# Side-chain replacements in a minibinder against a Thermomonospora FMN-binding protein

## The starting interface

The target was a pyridoxamine 5'-phosphate oxidase-related FMN-binding protein from Thermomonospora.

Target sequence: MPSSLTVPDRFPAAADAPRRRIQRLRSAESLRLAGTSPLGRLVFNLYGVPTIRPVNHIVEGEDIIFRTHGDSAVVEALGTGEMLVAYEVDHFDLDARLGWSVVINGTARRVLDVREAARYLALTDPWLDNGRDKNYVIRIRPKLVFGFQVVPDEE

Starting binder, 65 residues: NDILSVLEFFAEEALEQLEELGLSDFEVFYEAMRLAIRRIAEAFGIEIDDGFDFDDFDFDRFRDQ

Modelled complex:
């Protein structure tokens, strides 16, 4: 072999390492896990083009809530209505090579009710590093939730 | 027990459920599943090109329904 550096030789333990498998998660556990990791990737159509944006979210009840600027791509695509979106949240421990990923499919809309929006703004941390307020509250209502977990196969 | 085969099975199951409920925007779903599959493949130490594509998955049966 011309170079052993292109082969992950540290994985001869991988031949003897614990085997892993993928397990489907129930919807409720998927949403609970999504709430433990605050960064997700929102996928939506902007003028017919699939567009991906990172957002910081919370899970409130069964809904995904995040804040954004009024001139964001998300707000532009959403307009005054609802749109179909997907949302991906994950967490992996790369040393243990275990973790989970959740894909949520549902509808996004802006929260327009003043008291409801104020409640969500109070529940979210207004990050200060860009100097602009993220005062547009977006809610994703999950319709289907697909969770996958990488677990040890020794069970 | 090929990990990519298991991921393909789950993706096909998810597409079927989305279609049955009329909740499909297939391009948006494909991109979200690509993100999930890439993260899982990284956890298993499987290299996937930047251009990993669901073209090898048989999603056409869901697009024409």
């Amino acid at each position: 072999m011309p170079s052993s550096l292109t082969v992950p030789d540290r994985f001869p333990a991988a031949a003897d390492a614990p085997r892993r498998r993928i397990q489907r998660l129930r919807s409720a556990e998927s949403l609970r896990l999504a709430g433990t990791s605050p960064l997700g990737r929102l996928v939506f159509n902007l003028y017919g083009v699939p567009t991906i944006r990172p957002v910081n979210h919370i899970v409130e009840g069964e809904d995904i809530i995040f804040r954004t600027h009024g001139d964001s791509a998300v707000v532009e695509a959403l307009g005054t209505g609802e749109m179909l979106v997907a949302y991906e949240v994950d967490h992996f421990d790369l040393d243990a090579r275990l973790g989970w990923s959740v894909v949520i499919n549902g509808t996004a809309r802006r929260v327009l009710d003043v008291r409801e929006a104020a409640r969500y703004l109070a529940l979210t941390d207004p990050w200060l590093d860009n100097g602009r307020d993220k005062n547009y509250v977006i809610r994703i209502r999950p319709k289907l939730v697909f969770g996958f977990q990488v677990v040890p196969d020794e069970e | 027990n090929d990990i990519l085969s298991v991921l393909e099975f789950f993706a096909e199951e998810a597409l079927e459920q989305l279609e049955e409920l009329g909740l499909s925007d297939f391009e948006v779903f494909y991109e979200a599943m690509r993100l999930a599959i890439r993260r899982i493949a990284e956890a298993f130490g499987i290299e996937i090109d930047d251009g990993f594509d669901f073209d090898d998955f048989d999603f056409d049966r869901f697009r024409d329904q």

All structures and outcomes here are model-based predictions, untested by experiment.

The binder laid two helices across the target's strands. Helix 1 set hydrophobic side chains against target Ile22, Leu144, Phe146 and Phe148, with a salt bridge from binder Glu13 to target Arg24. Helix 2 ran from target Val43 and Val85 to Phe92 and Val150, with binder Arg39 pairing with target Asp90.

Each step made replacements in the incumbent, the best binder so far, and was judged against it.

## Helix 2 and its helix 1 neighbors

The sequence containing Ala14Val/Leu18Ala/Phe29Tyr/Ala43Leu was predicted to bind more loosely. No reliable placement emerged. Binder Ala14 and Ala43 had rested against target Phe146 and Phe92, where larger side chains may not have fitted, but no single replacement could be blamed.

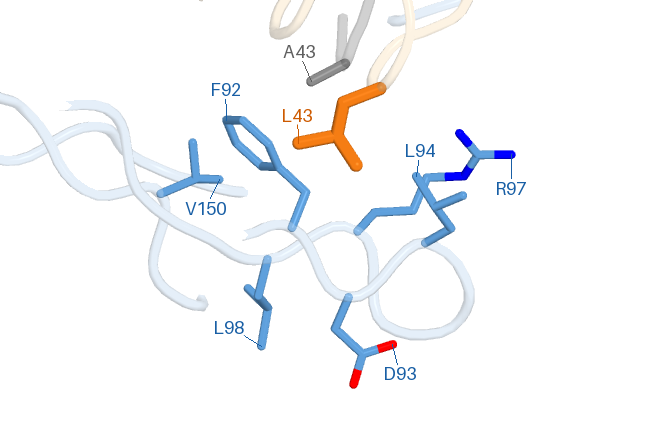
Ala43Leu near target Phe92, Arg97 and Leu98, with the old side chain gray, the new one orange and target residues blue. In every panel, a dashed line is a polar contact in that particular model; a bond that most other predictions lack is treated as absent in the text.

Val28Leu/Ile40Phe improved predicted binding and became the incumbent. Binder Leu28 kept target Val43, Phe44 and Val85 and exchanged Ala86 for Leu84. Binder Phe40 kept target Ile22 and Phe92 and exchanged Phe148 for Val150. The binder shifted, bringing its Phe29 against target Val103 and Asn105. The larger side chains plausibly filled these hydrophobic patches better.

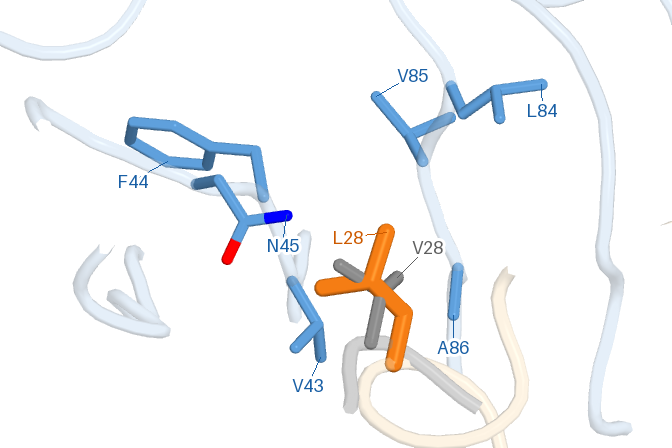
Val28Leu among target Val43, Phe44, Leu84 and Val85.

With Ala32Lys/Leu35Val, computed affinity fell sharply and the placement became uncertain. Binder Ala32 had sat just above target Val43, Ala86, Glu88 and Val103, probably leaving little room for lysine. Valine may also have been too short to replace leucine against target Arg41 and Ile52.

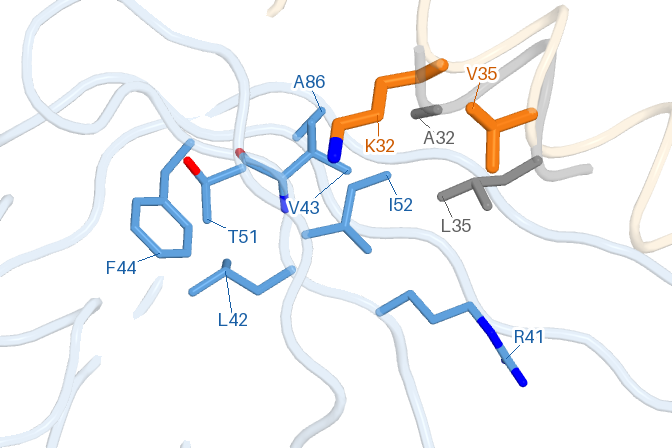
Ala32Lys/Leu35Val, laid onto the earlier pose, near target Arg41, Val43, Ile52 and Ala86.

Asp25Tyr/Ala43Gly made for a much worse predicted binder, with no dependable pose. Tyrosine may have crowded target Asn45, Leu84 and Asn105, which aspartate had only grazed. Glycine removed the methyl group facing target Phe92 and tends to destabilize helices.

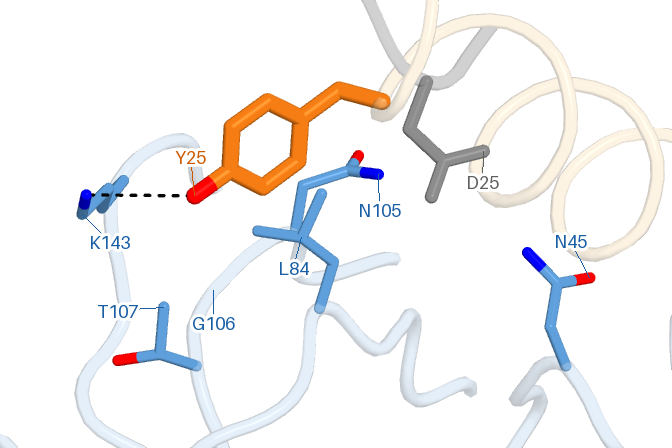
Asp25Tyr near target Asn45, Leu84 and Asn105.

The Phe10Val/Ala14Ser/Phe40Met variant was predicted to associate far less readily and could not be placed reliably. Binder Phe10 had spanned target Ile22, Gln23 and Arg24, so losing its ring was a plausible cause. The replacements facing target Phe146 and Phe92 were not assessed separately.

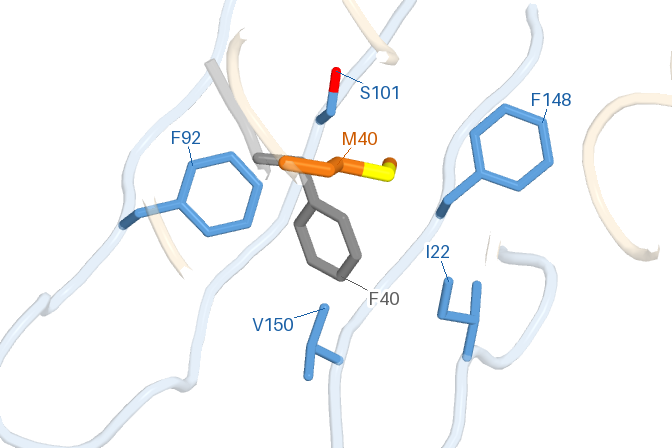
Phe40Met near target Ile22, Phe92, Phe148 and Val150.

For Ala32Glu/Arg39Tyr, predicted affinity dropped steeply, leaving no trustworthy pose. Binder Arg39 had formed a salt bridge with target Asp90, despite the like charge of target Arg41 nearby. Tyrosine could not supply that bridge, and glutamate at position 32 probably brought unwanted bulk and charge beside target Glu88.

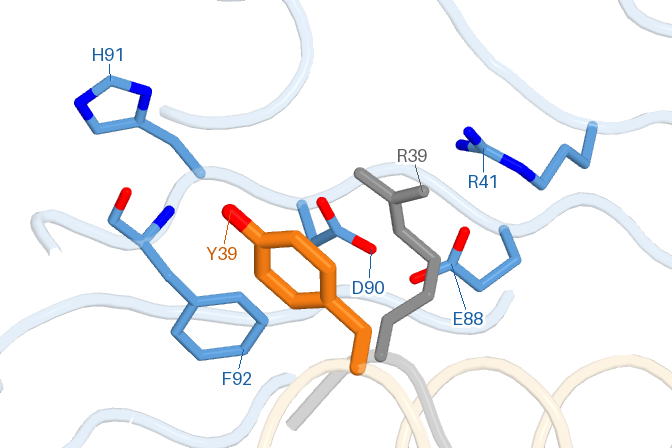
Arg39Tyr, laid onto the earlier pose, near target Arg41, Glu88 and Asp90.

The sequence containing Leu28Lys/Ala36Ile/Phe40Trp/Phe44Lys was predicted to bind much more loosely. Its position was unresolved. Lysines replaced binder Leu28, on the target's Val43 patch, and binder Phe44, which had lain against target Phe92, Arg97, Leu98 and Val150. Burying charge at either site would probably be costly, and the enlargements at 36 and 40 may have added crowding.

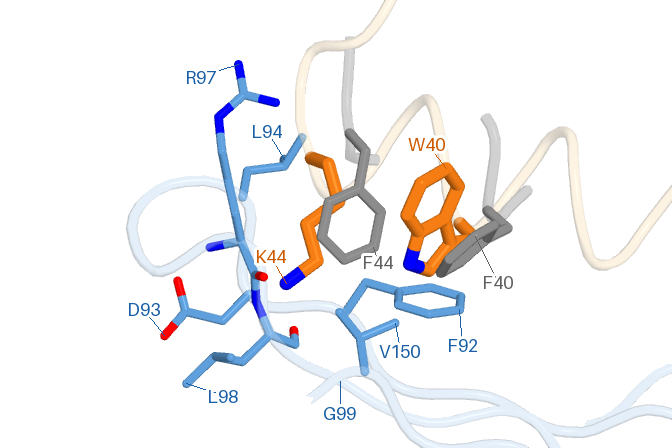
Phe44Lys and Phe40Trp, laid onto the earlier pose, near target Phe92, Arg97, Leu98 and Val150.

Leu23Ser/Leu28Val/Asp49Glu had essentially no effect on predicted binding, and the incumbent stayed. Binder Val28 again touched target Ala86 instead of Leu84. Binder Ser23 lost target Lys143, but Leu21 took over that contact in a shifted pose. Loop position 49 made no lasting contact. Either aliphatic residue thus appeared acceptable at 28.

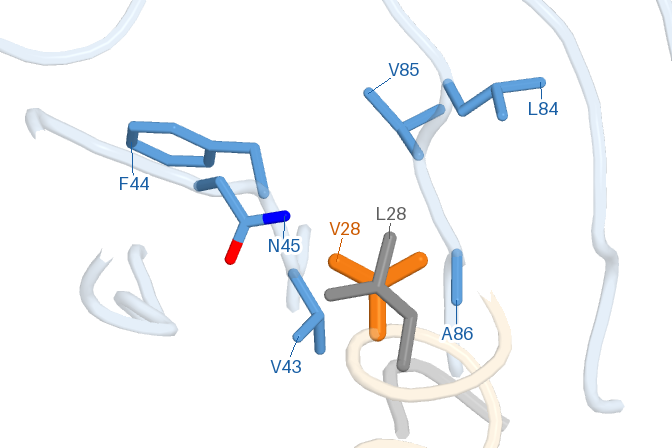
Leu28Val among target Val43, Phe44, Val85 and Ala86.

## The surface around target Ile52, Val85 and Asn105

With Ala14Ser/Ser24Glu/Phe29Asn/Leu35Ile, computed affinity rose, giving a new incumbent. Binder Asn29 hydrogen-bonded to target Asn105, an amide the phenylalanine had merely covered. Binder Ile35 kept target Arg41 and Ile52 and added Glu88. Binder Ser14 stayed against target Phe146, and Glu24 brushed target Leu84. The polar match may have helped, but credit belonged to the set.

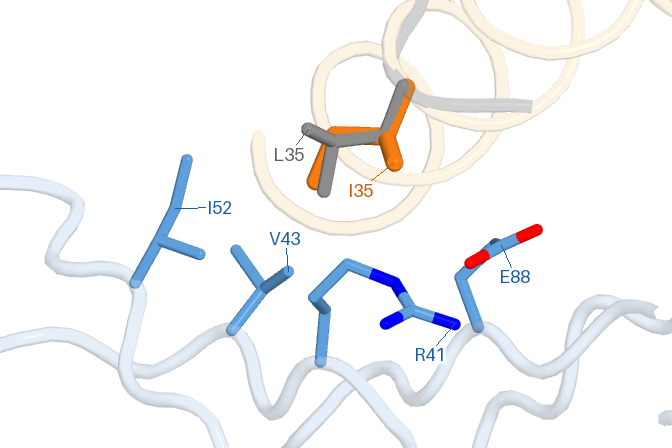
Leu35Ile near target Arg41, Val43, Ile52 and Glu88.

Ile3Leu/Ile35His made for a far worse predicted binder. Binder His35 hydrogen-bonded to target Arg41 but lost Ile52 and Glu88. The pose shifted, and binder positions 3 and 7 both left target Ile22. The new hydrogen bond apparently did not repay the lost hydrophobic contact.

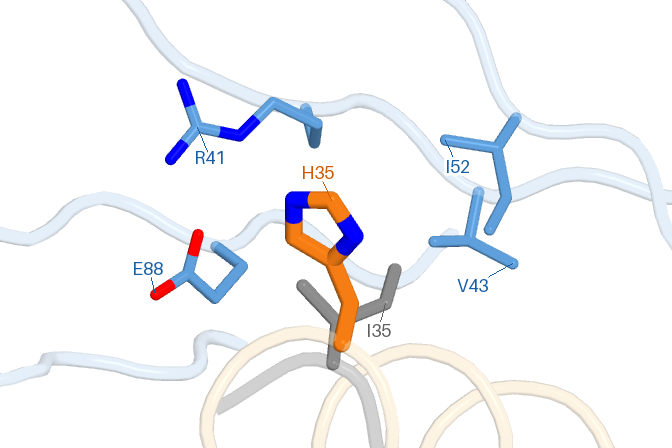
Ile35His near target Arg41, Val43, Ile52 and Glu88.

The Leu28Phe/Ile35Leu/Phe52Tyr variant was predicted to associate much less readily, without a credible pose. Leucine had served at 35 before, and binder position 52 had made no stable contact. Suspicion therefore fell on a ring too bulky for the patch at target Val43, Phe44, Leu84 and Val85.

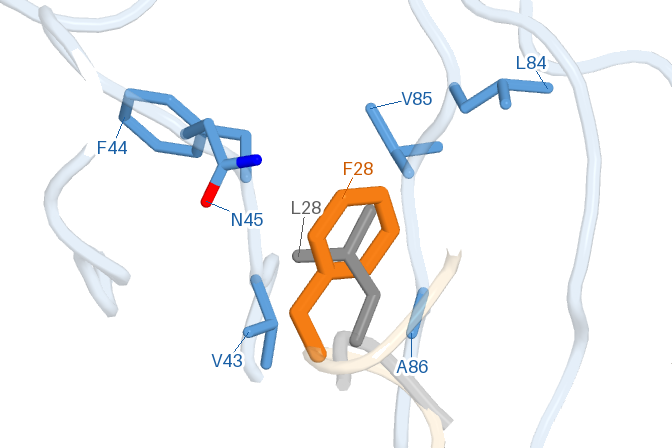
Leu28Phe among target Val43, Phe44, Leu84 and Val85.

For Asp25Lys/Leu28Phe, predicted affinity fell heavily and the placement was again unreliable. The recurrence of binder Phe28 supported the crowding explanation, although lysine also replaced an aspartate that had hydrogen-bonded to target Asn45.

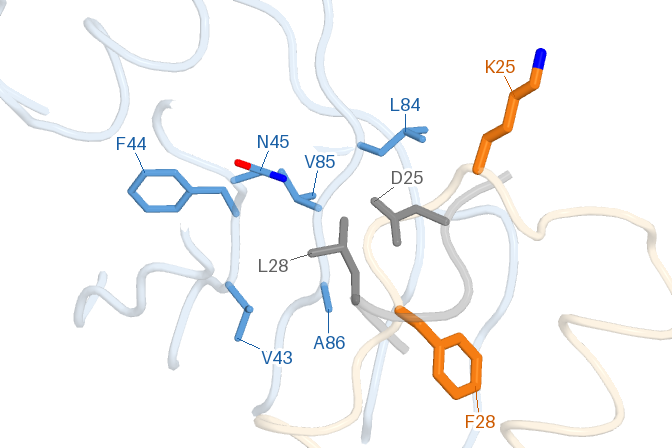
Leu28Phe and Asp25Lys near target Val43, Asn45, Leu84 and Val85.

## Helix 1 and the adjoining helix 2 contacts

The sequence containing Ile3Asn/Glu13Met/Leu18Arg was predicted to bind far more loosely. Binder Asn3 left target Ile22, Met13 gave up the salt bridge to target Arg24, and Arg18 lost target Asn105 and Leu144. In the shifted pose, binder Glu16 paired with Arg24 instead, but Leu7 and Phe10 also left Ile22. Uncovering that hydrophobic residue probably contributed.

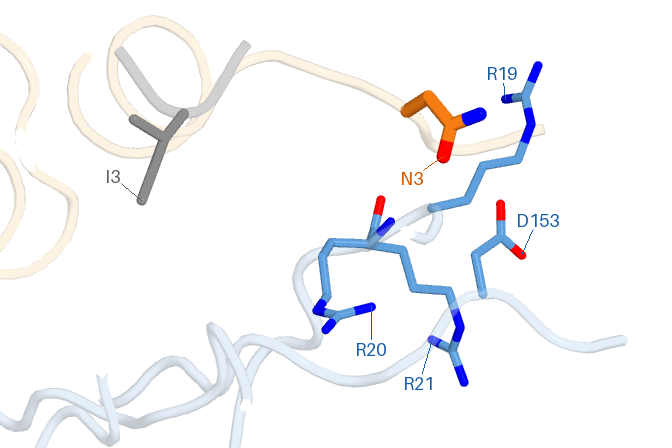
Ile3Asn near target Arg19, Arg20 and Arg21, with the old binder laid onto the new pose.

Gln17Phe/Leu18His weakened predicted binding. Binder Phe17 kept target Leu144 and added Phe146, but His18 held no lasting contact. The binder moved, and its Leu7 lost target Ile22 and Phe148. The local aromatic gain seemed to be outweighed by losses along the helix.

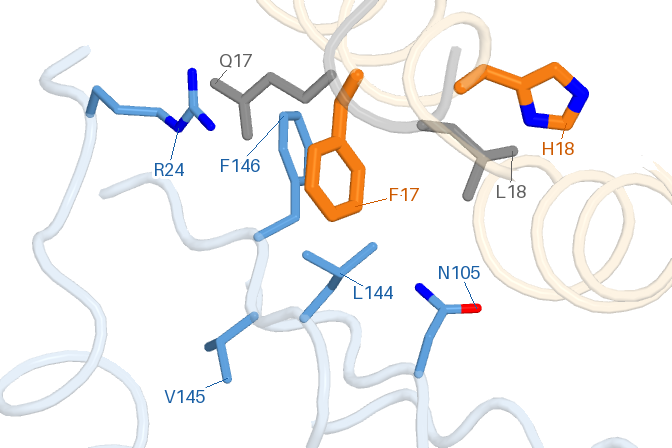
Gln17Phe/Leu18His near target Asn105, Leu144 and Phe146, with the old binder laid onto the new pose.

With Ile3Leu/Asp25Gln, computed affinity rose, and this variant became the incumbent. Binder Gln25 hydrogen-bonded to target Asn105 and the backbone of Val85, while binder Glu24 took over the bond to target Asn45 as the pose shifted. Binder Leu3 had no steady partner, so the longer, neutral amide was the likelier source of the gain. Leu3's presence here also pointed to histidine as the liability in Ile3Leu/Ile35His.

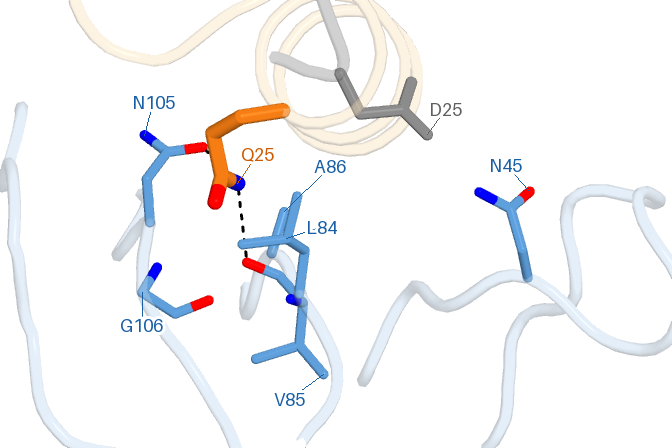
Asp25Gln near target Asn45, Val85 and Asn105.

Gln17Trp/Glu24Thr/Phe59Asp/Gln65Tyr made for a much worse predicted binder. Binder Trp17 spread over target Leu144, Val145 and Phe146, but Thr24 lost the hydrogen bond to target Asn45. In the altered pose, binder Phe40 left target Ile22 and binder Phe44 left target Leu98. Loop positions 59 and 65 made little or no contact. Again, a ring at 17 may have displaced the binder.

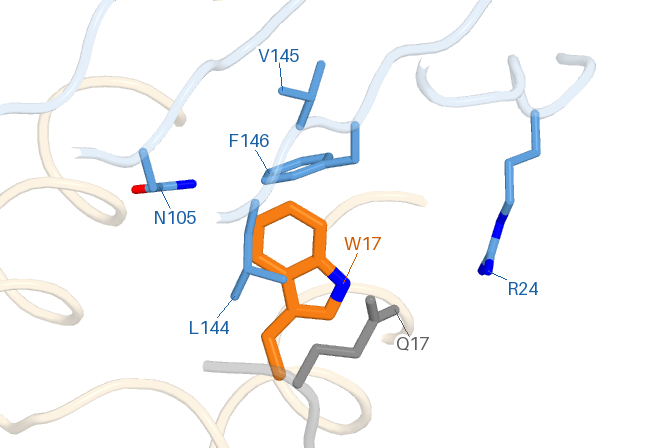
Gln17Trp near target Leu144, Val145 and Phe146.

The Glu12Met/Leu18Ser/Phe40Met variant was predicted to associate more readily and was carried forward. Binder Met12 made no lasting contact, Ser18 only skimmed target Leu144, and Met40 kept target Phe92 and Phe148 while losing Ile22 and Val150. A shift brought binder Leu3 against target Arg20 and Arg21, and Phe10 against target Phe146. The contacts did not clearly explain the gain. With Ser14 and Met40 both now accommodated, Phe10Val became the likeliest cause of the earlier Phe10Val/Ala14Ser/Phe40Met loss.

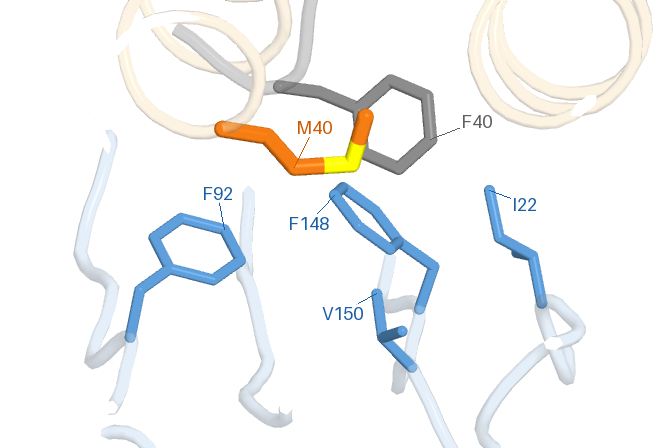
Phe40Met near target Ile22, Phe92, Phe148 and Val150.

## The resulting complex

This last variant was the best overall, with a confidently modelled interface and far better predicted binding than the start. It carried Ile3Leu/Glu12Met/Ala14Ser/Leu18Ser/Ser24Glu/Asp25Gln/Val28Leu/Phe29Asn/Leu35Ile/Ile40Met.

Final binder: NDLLSVLEFFAMESLEQSEELGLEQFELNYEAMRIAIRRMAEAFGIEIDDGFDFDDFDFDRFRDQ

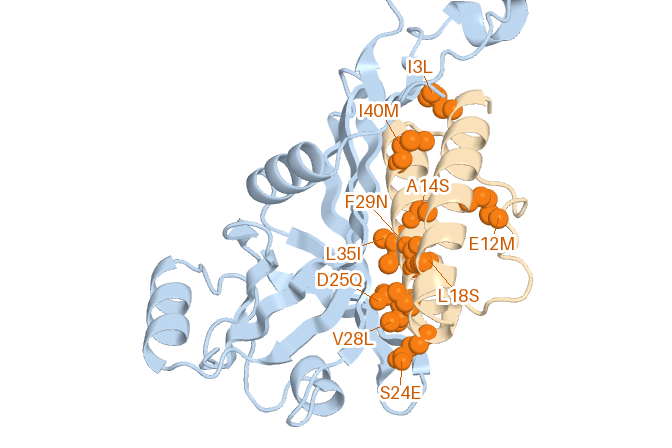
The final complex, with the target pale blue, the binder pale orange and side chains that differ from the start as orange spheres.

## What the target wants from a binder

The predictions favored hydrophobic anchors sized to their sites. On helix 1, aliphatic residues at 3, 6 and 7, together with Phe10, covered target Ile22, Phe146 and Phe148. On helix 2, they favored leucine or valine at 28 against target Val43 and Val85, isoleucine or leucine at 35 against target Ile52, and methionine or phenylalanine at 40 against target Phe92. Binder Phe44 closed this end against target Leu98 and Val150.

Polar contacts completed the favored interface. Binder Glu24, Gln25 and Asn29 hydrogen-bonded to target Asn45, the Val85 backbone and Asn105, while binder Glu13 and Arg39 paired with target Arg24 and Asp90. Small residues suited binder positions 14, 32, 36 and 43, and position 18 did not require leucine.

The predictions disfavored variants with rings at 17, 25 or 28, charges at 28, 32 or 44, histidine at 35, or loss of Phe10. Because every step combined replacements, these individual preferences remain inferences.